Mutating a minibinder against a Ligase-CoA domain-containing protein

The target was a Ligase-CoA domain-containing protein from a Clostridiales bacterium.

Target sequence, possibly a single domain: METIEELIDTSKAFSMLEQLPKGNRIAILTEAGGPGVISMDVVGNAPKVQMAKFSPATEAKLRQILPPMALISHPDGYVDMTAAADGPQHAEALEALLRDEGVDSVLLLSVPPTFLTPPEIAEAVGEKMPLAKQLGKPVFACFLAGAWVQAAHAEMERMGIPTFEMPQRAAQALVNVTKYGQIRREREAEIHG

Starting minibinder: NDDDDDFYRSMMRVTYSMAMSVERRMRRNDDDDDDDGDDLRRLFYFLLSILKLLLSYFFGYYN

Folding the sequences together gives this model.
Amino acid sequence: METIEELIDTSKAFSMLEQLPKGNRIAILTEAGGPGVISMDVVGNAPKVQMAKFSPATEAKLRQILPPMALISHPDGYVDMTAAADGPQHAEALEALLRDEGVDSVLLLSVPPTFLTPPEIAEAVGEKMPLAKQLGKPVFACFLAGAWVQAAHAEMERMGIPTFEMPQRAAQALVNVTKYGQIRREREAEIHG
Amino acid sequence: NDDDDDFYRSMMRVTYSMAMSVERRMRRNDDDDDDDGDDLRRLFYFLLSILKLLLSYFFGYYN
Repeated sequence: METIEELIDTSKAFSMLEQLPKGNRIAILTEAGGPGVISMDVVGNAPKVQMAKFSPATEAKLRQILPPMALISHPDGYVDMTAAADGPQHAEALEALLRDEGVDSVLLLSVPPTFLTPPEIAEAVGEKMPLAKQLGKPVFACFLAGAWVQAAHAEMERMGIPTFEMPQRAAQALVNVTKYGQIRREREAEIHG
Repeated sequence: NDDDDDFYRSMMRVTYSMAMSVERRMRRNDDDDDDDGDDLRRLFYFLLSILKLLLSYFFGYYN
């Protein structure tokens, strides 16, 4: 661990997750491009971790769900819902990503101002956490700045979503638990005869 | 193995919870010059050192 922040963030992630990511393919679900780019840079610089590549079926489903101006797979593994996305659009987009066999985990990024308040977004996304747990696919979140951020983070953490105050911190924590999952699976494969 | 991982993950959870509780108390006392503030800072960094050791175990850095 390089910094005190990384130590704390990685420890938080390990303390909250019931299941480690089963693979190394990360999807990013955001409302704005800036945090998305920062997070993609962290994933892109991490060895043995990569952005997901959505199936054509997933891309079609997202196009059906999201506002017309949303960016899907531009680039691969990245979805910008825009600030106009409502609660059902957040929830259904998350579910579509979770059900994609090429996605092992999801990083949710929210940047105020948005059509919904941060707590409303947290509630909508939280509705899909039983599915995420069933599929064994962790969801990490970062809500940037705003009057509602602490409340949204608290609600999401009650639902089993580790939350972080900056997109690079969330991305790095997710990368770290992903790497550990790979190490553990490699060790288990070597031990089991 | 699974039993060892469960043990260390439990230790991580407890240690993390304690560290965050101490950090919250530090924020209430951050501008104080009293010995309680210094003791809280020392305790906080001790707990961070335990977290670092536990993470080293998980990532195999204990060589």

Nothing here was made or tested, so every structure and binding effect is a prediction.

Variant 1 introduced Tyr16→Lys, Met20→Leu, Leu51→Met and Leu55→Ile into the binder, and predicted binding was greatly reduced. Tyr16 on the first helix had rested against the target's Ser11, Lys12 and Ser15, while Met20 only grazed Ile8. On the second helix, Leu51 and Leu55 had both covered target Leu7. The variant could not be placed reliably, though a lysine beside target Lys12 may have been repelled.

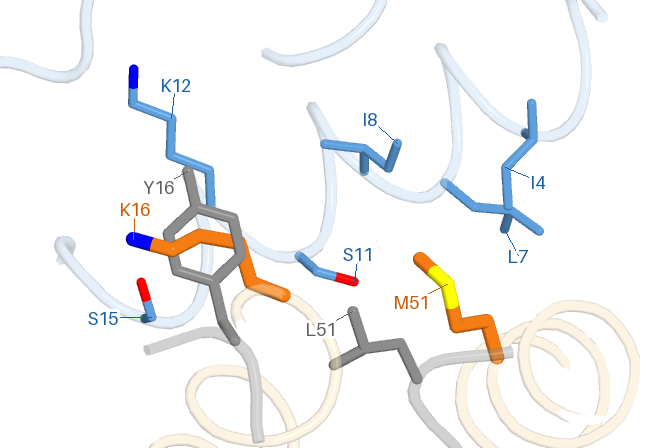
Tyr16→Lys and Leu51→Met near target Leu7, Ser11, Lys12 and Ser15, with old side chains gray, new ones orange and target residues blue. Throughout, dashed lines are the polar contacts of just the one model drawn; the text counts only contacts that most of the models share.

Variant 2, again from the starting design, carried Leu48→Ala, Phe58→Leu and Phe59→Leu and was predicted to impair binding. Leu48 had touched the target's Leu7 and Ile8, and both phenylalanines had lain against its Phe14 and Tyr180. No dependable binding mode emerged. Shrinking all three side chains together perhaps removed too much nonpolar surface.

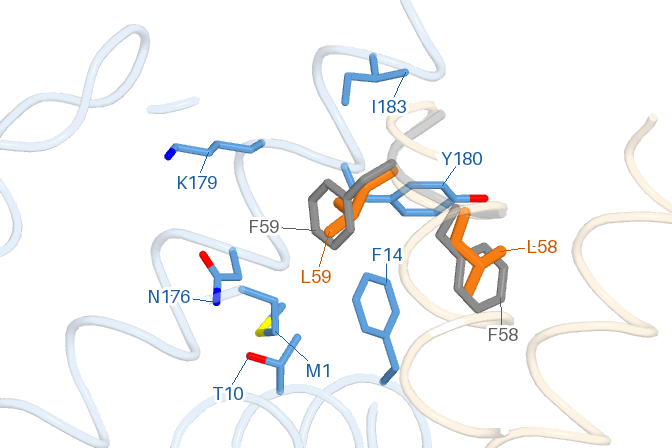
Phe58→Leu and Phe59→Leu beside target Phe14, Asn176, Tyr180 and Ile183.

Variant 3 combined Met12→Leu, Asp30→Pro, Leu55→Val and Phe58→Leu. Predicted binding improved, and all four were carried forward. Leu12 kept the methionine's contact with target Ser11 and added Phe14. Val55 held the target's Met1 and Leu7 but gave up Thr10 and Phe14, while Leu58 still met Phe14 and Tyr180. Pro30, in a loop, had no lasting target contact. Binder Asp5 also gained a salt bridge to target Arg187. A better aliphatic fit around Phe14 is plausible, but no mutation was isolated.

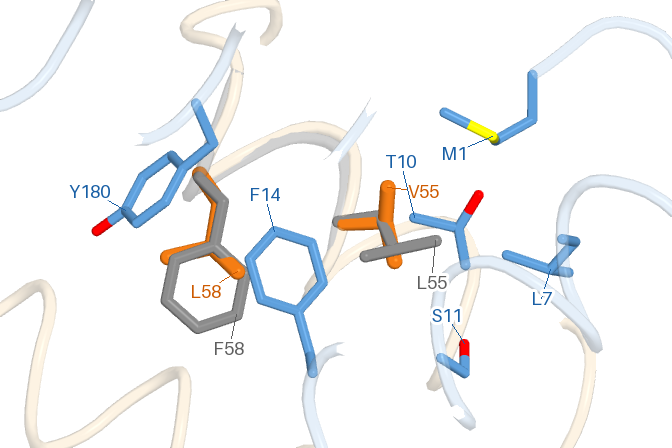
Leu55→Val and Phe58→Leu with target Met1, Leu7, Phe14 and Tyr180.

With Leu51→Met and Lys52→Arg, variant 4 left predicted binding essentially unchanged and was not kept. Met51 stayed on target Leu7 and traded Ser11 for Ile8. Arg52 leaned on Leu7 as the lysine had, presumably through its hydrocarbon stem. Both swaps preserved the character of the side chain.

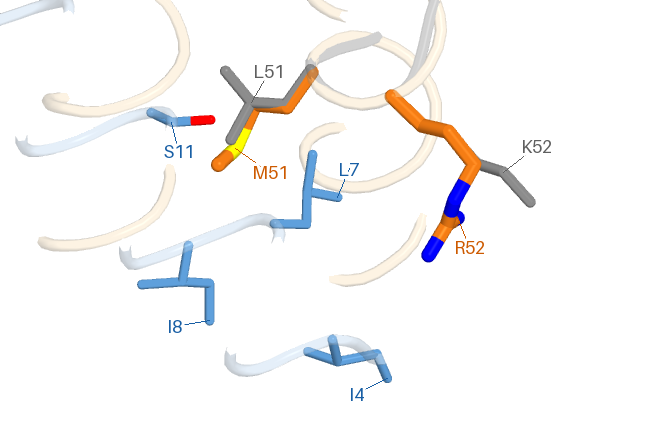
Leu51→Met and Lys52→Arg against target Leu7, Ile8 and Ser11.

Variant 5 paired Tyr57→Phe with Phe59→Tyr, which was predicted to diminish binding, and it was set aside. Position 57 lost only a faint touch on target Arg187. Tyr59 hydrogen-bonded to the backbone of target Asn176 but lost the phenylalanine's contacts with Met1, Lys179 and Ile183. The salt bridge from binder Asp5 to Arg187 also disappeared. The new hydrogen bond apparently did not repay these losses.

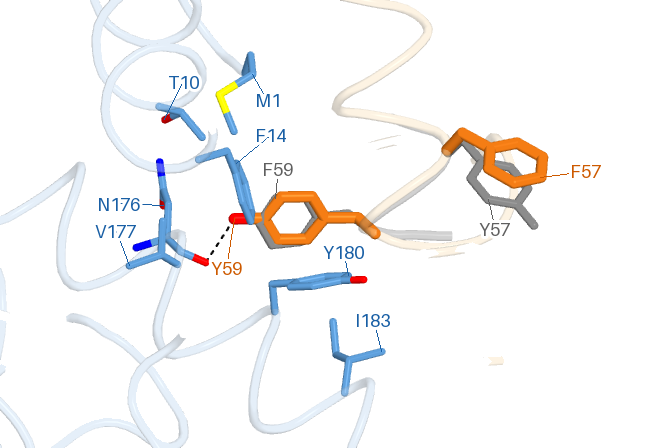
Phe59→Tyr and Tyr57→Phe near target Phe14, Asn176, Tyr180 and Ile183.

Variant 6 made Asp6→Trp, Leu48→Tyr and Leu58→Tyr, and predicted binding fell sharply. In the best design so far, Asp6 formed a salt bridge with the target's Arg184, Leu48 touched its Ile8, and Leu58 its Phe14 and Tyr180. The variant's position on the target was uncertain. The lost charge or crowding by the larger rings could have been responsible.

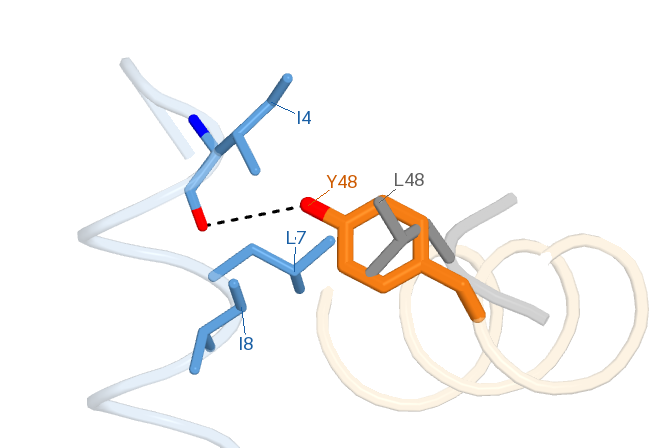
Leu48→Tyr beside target Ile4, Leu7 and Ile8.

Variant 7, with Arg13→Ala and Leu54→Ile, was predicted to boost binding and became the best design so far. Arg13 had hydrogen-bonded to the target backbone at Ser15 and Leu17, whereas Ala13 simply sat against Ser15. Position 54 made no stable target contact with either residue. The contacts do not explain the gain, although alanine favors helices and has no long side chain to immobilize.

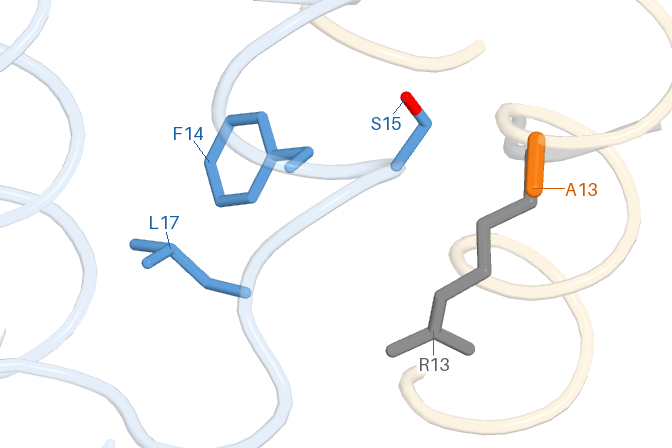
Arg13→Ala next to target Phe14, Ser15 and Leu17.

In variant 8, Tyr57→Arg and Phe59→Leu left predicted binding about the same, and neither was adopted. Arg57 lost the tyrosine's marginal contact with target Arg187. Leu59 retained only Tyr180 from the broad target patch that phenylalanine had covered, while binder Asp5 gained packing against Tyr180. The large ring seemed dispensable in this setting.

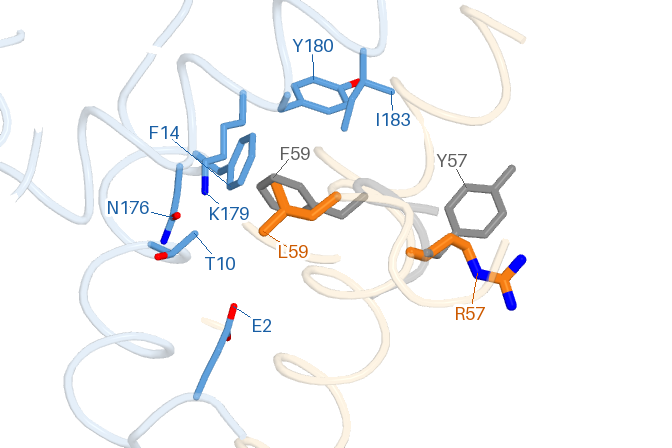
Phe59→Leu and Tyr57→Arg near target Phe14, Asn176, Tyr180 and Ile183.

Variant 9 carried Asp6→Gln and Leu58→Arg and was predicted to impair binding severely. No trustworthy complex was obtained. Glutamine could not reproduce the salt bridge to target Arg184, and arginine brought a charge to where leucine had met the target's Phe14 and Tyr180. The same two positions had changed in variant 6, so their effects remained entangled.

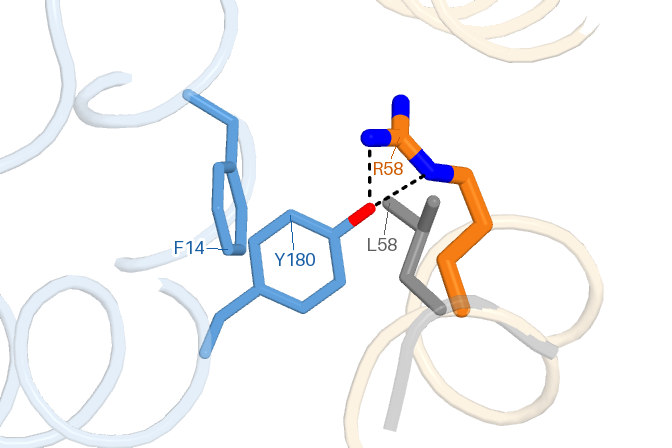
Leu58→Arg with target Phe14 and Tyr180.

Variant 10 brought together Lys52→Arg, Ser56→Asn and Phe59→Leu. Predicted binding was improved, and all three were kept. Arg52 remained on target Leu7, Asn56 brushed Met1 where serine had made no steady contact, and Leu59 settled against Asn176 and Tyr180. Binder Asp5 again gained packing on Tyr180. Arg52 and Leu59 had each appeared in neutral variants, so the benefit may have come from Asn56 or from the combination.

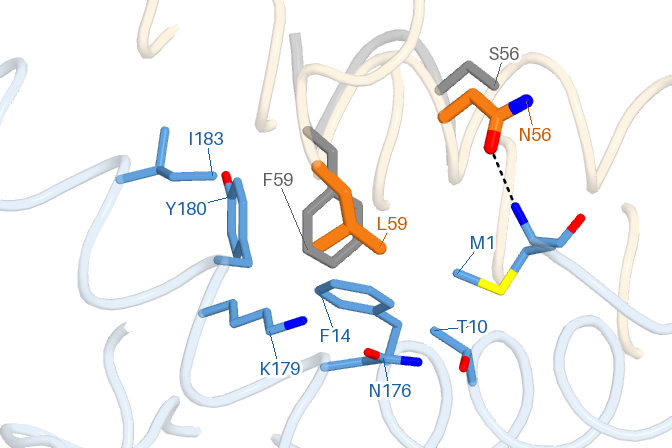
Phe59→Leu and Ser56→Asn near target Met1, Asn176 and Tyr180.

For variant 11, made with Ala13→Arg, Tyr16→His and Leu59→Phe, predicted binding was much reduced. The binder had no reliable placement, leaving the fate of its contacts with the target's Ser15, Asn176 and Tyr180 unknown. Arg13 and Phe59 had both been tolerated earlier, which cast suspicion on the loss of Tyr16 from target Ser11, Lys12 and Ser15.

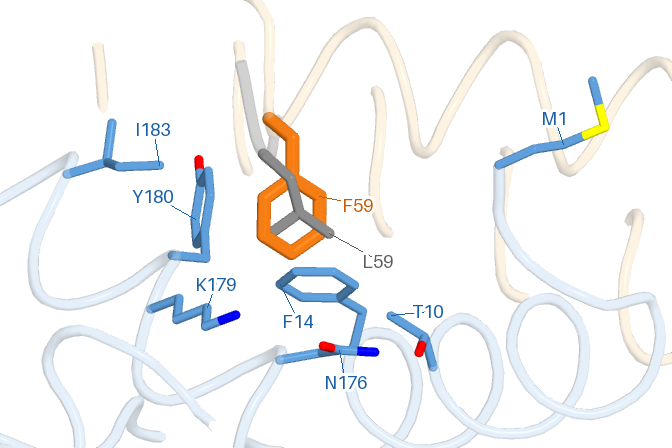
Leu59→Phe beside target Phe14, Asn176, Tyr180 and Ile183.

Variant 12 introduced Asn1→Ser and Arg9→Leu, was predicted to improve binding, and became the best design so far. Position 1 only skimmed target Arg187 before and after. Arg9 had touched the target's Leu20 and Tyr180 but lay close to the like charge of its Arg184. Leu9 packed against Phe14 instead. Replacing a repelled charge with a nonpolar contact is the likeliest explanation.

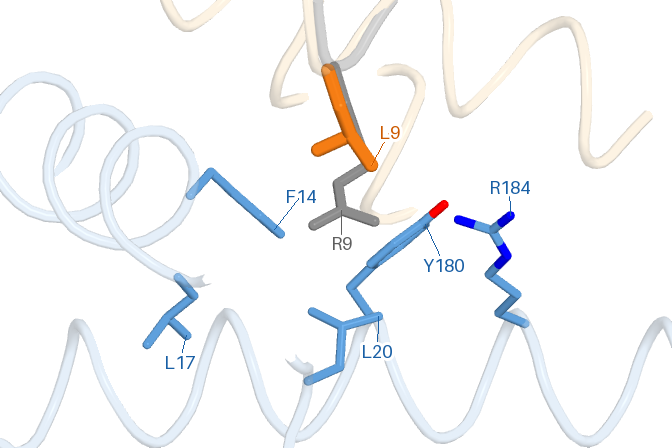
Arg9→Leu among target Phe14, Leu20, Tyr180 and Arg184.

Ser1→Asn, Tyr16→His and Arg52→Ile made up variant 13, which was predicted to diminish binding greatly. The binder shifted, and Asn1 lost the faint contact with target Arg187. His16 scarcely reached target Ser15 and left Ser11 and Lys12, suggesting that the smaller ring could not cover this stretch of helix. Ile52 still touched target Leu7 but could not replace the hydrogen bond that Arg52 by then made to the Met1 backbone.

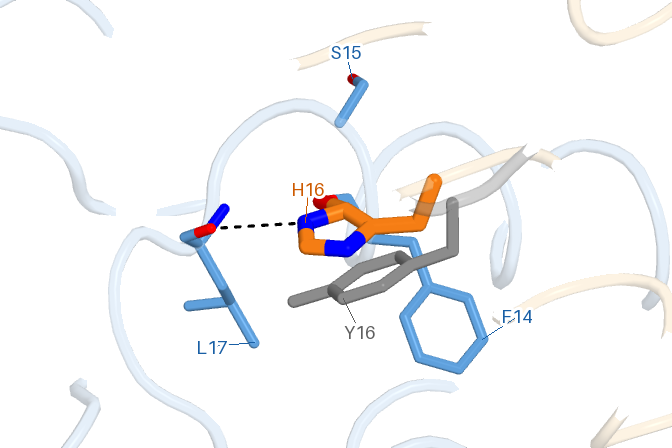
Tyr16→His near target Phe14, Ser15 and Leu17, with the old binder laid onto the new pose.

Variant 14 carried Leu9→Ile and Leu58→His, and predicted binding dropped steeply. Ile9 only grazed target Phe14, and His58 lost hold of both Phe14 and Tyr180. Binder Leu59 gained Phe14 but lost Asn176, and binder Asp2 lost its salt bridge to Arg187. Isoleucine's branching near the backbone and histidine's polarity may both have suited this aromatic patch poorly.

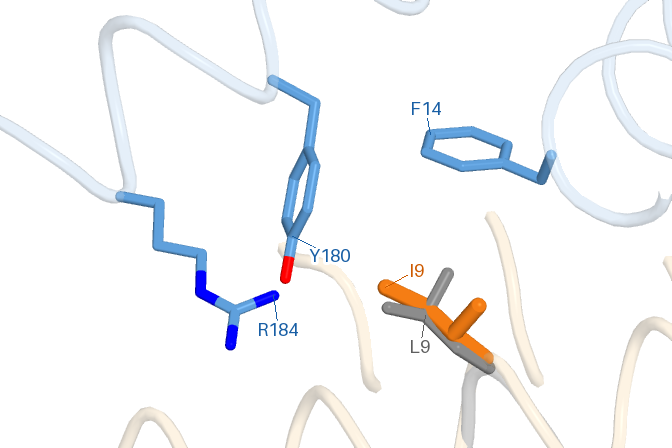
Leu9→Ile with target Phe14, Tyr180 and Arg184.

Variant 15, with Leu9→Tyr and Tyr16→Arg, was predicted to impair binding strongly. Tyr9 kept target Phe14 and added Tyr180. Arg16 hydrogen-bonded to target Ser11 and the Ile8 backbone, but left Ser15 and placed a positive charge against Lys12. Elsewhere, binder Ala13 lost Ser15, and the salt bridges from binder Asp2 to Arg187 and Asp6 to Arg184 broke. The new contacts seem to have come at the expense of the first helix's overall fit.

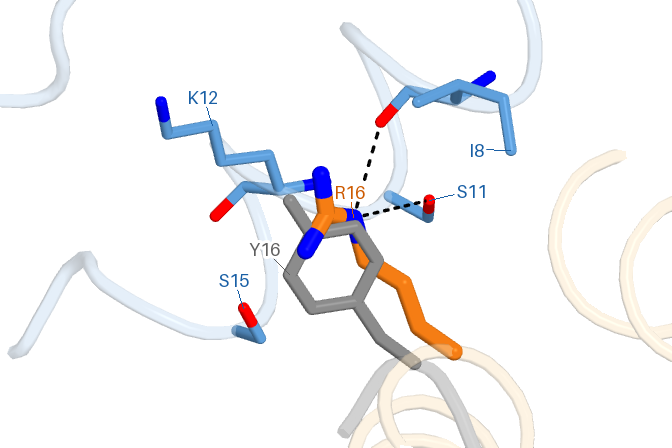
Tyr16→Arg against target Ile8, Ser11, Lys12 and Ser15.

Variant 12 was the best design overall, with a confidently modelled interface and predicted binding greatly improved over the start.

Final sequence: SDDDDDFYLSMLAVTYSMAMSVERRMRRNPDDDDDDGDDLRRLFYFLLSILRLIVNYLLGYYN

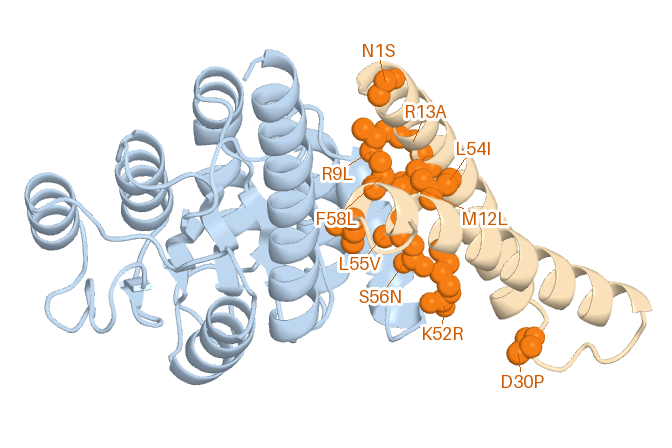
The final complex, with the target pale blue, the binder pale orange and side chains that differ from the start as orange spheres.

The predictions favor a binder that surrounds the target's Phe14 and Tyr180 with medium-sized nonpolar side chains, here leucines at binder positions 9, 12, 58 and 59. Along the target's N-terminal helix, they favor binder Met20, Leu48, Leu51 and Val55 over Leu7 and Ile8, with Tyr16 across Ser11, Lys12 and Ser15 and a small Ala13 beside it. At the edges, binder Asp2, Asp5 and Asp6 complement target Arg184 and Arg187, while binder Arg52 and Asn56 hydrogen-bond to the Met1 backbone.

The predictions argue against replacing binder Tyr16 with lysine, histidine or arginine, putting a polar or charged group at position 58, removing the acid at position 6, or placing a positive charge near target Arg184. Extra hydrogen bonds were no guarantee of better predicted binding when packing or salt bridges were lost. Every variant changed several residues, so these preferences are inferences from combinations.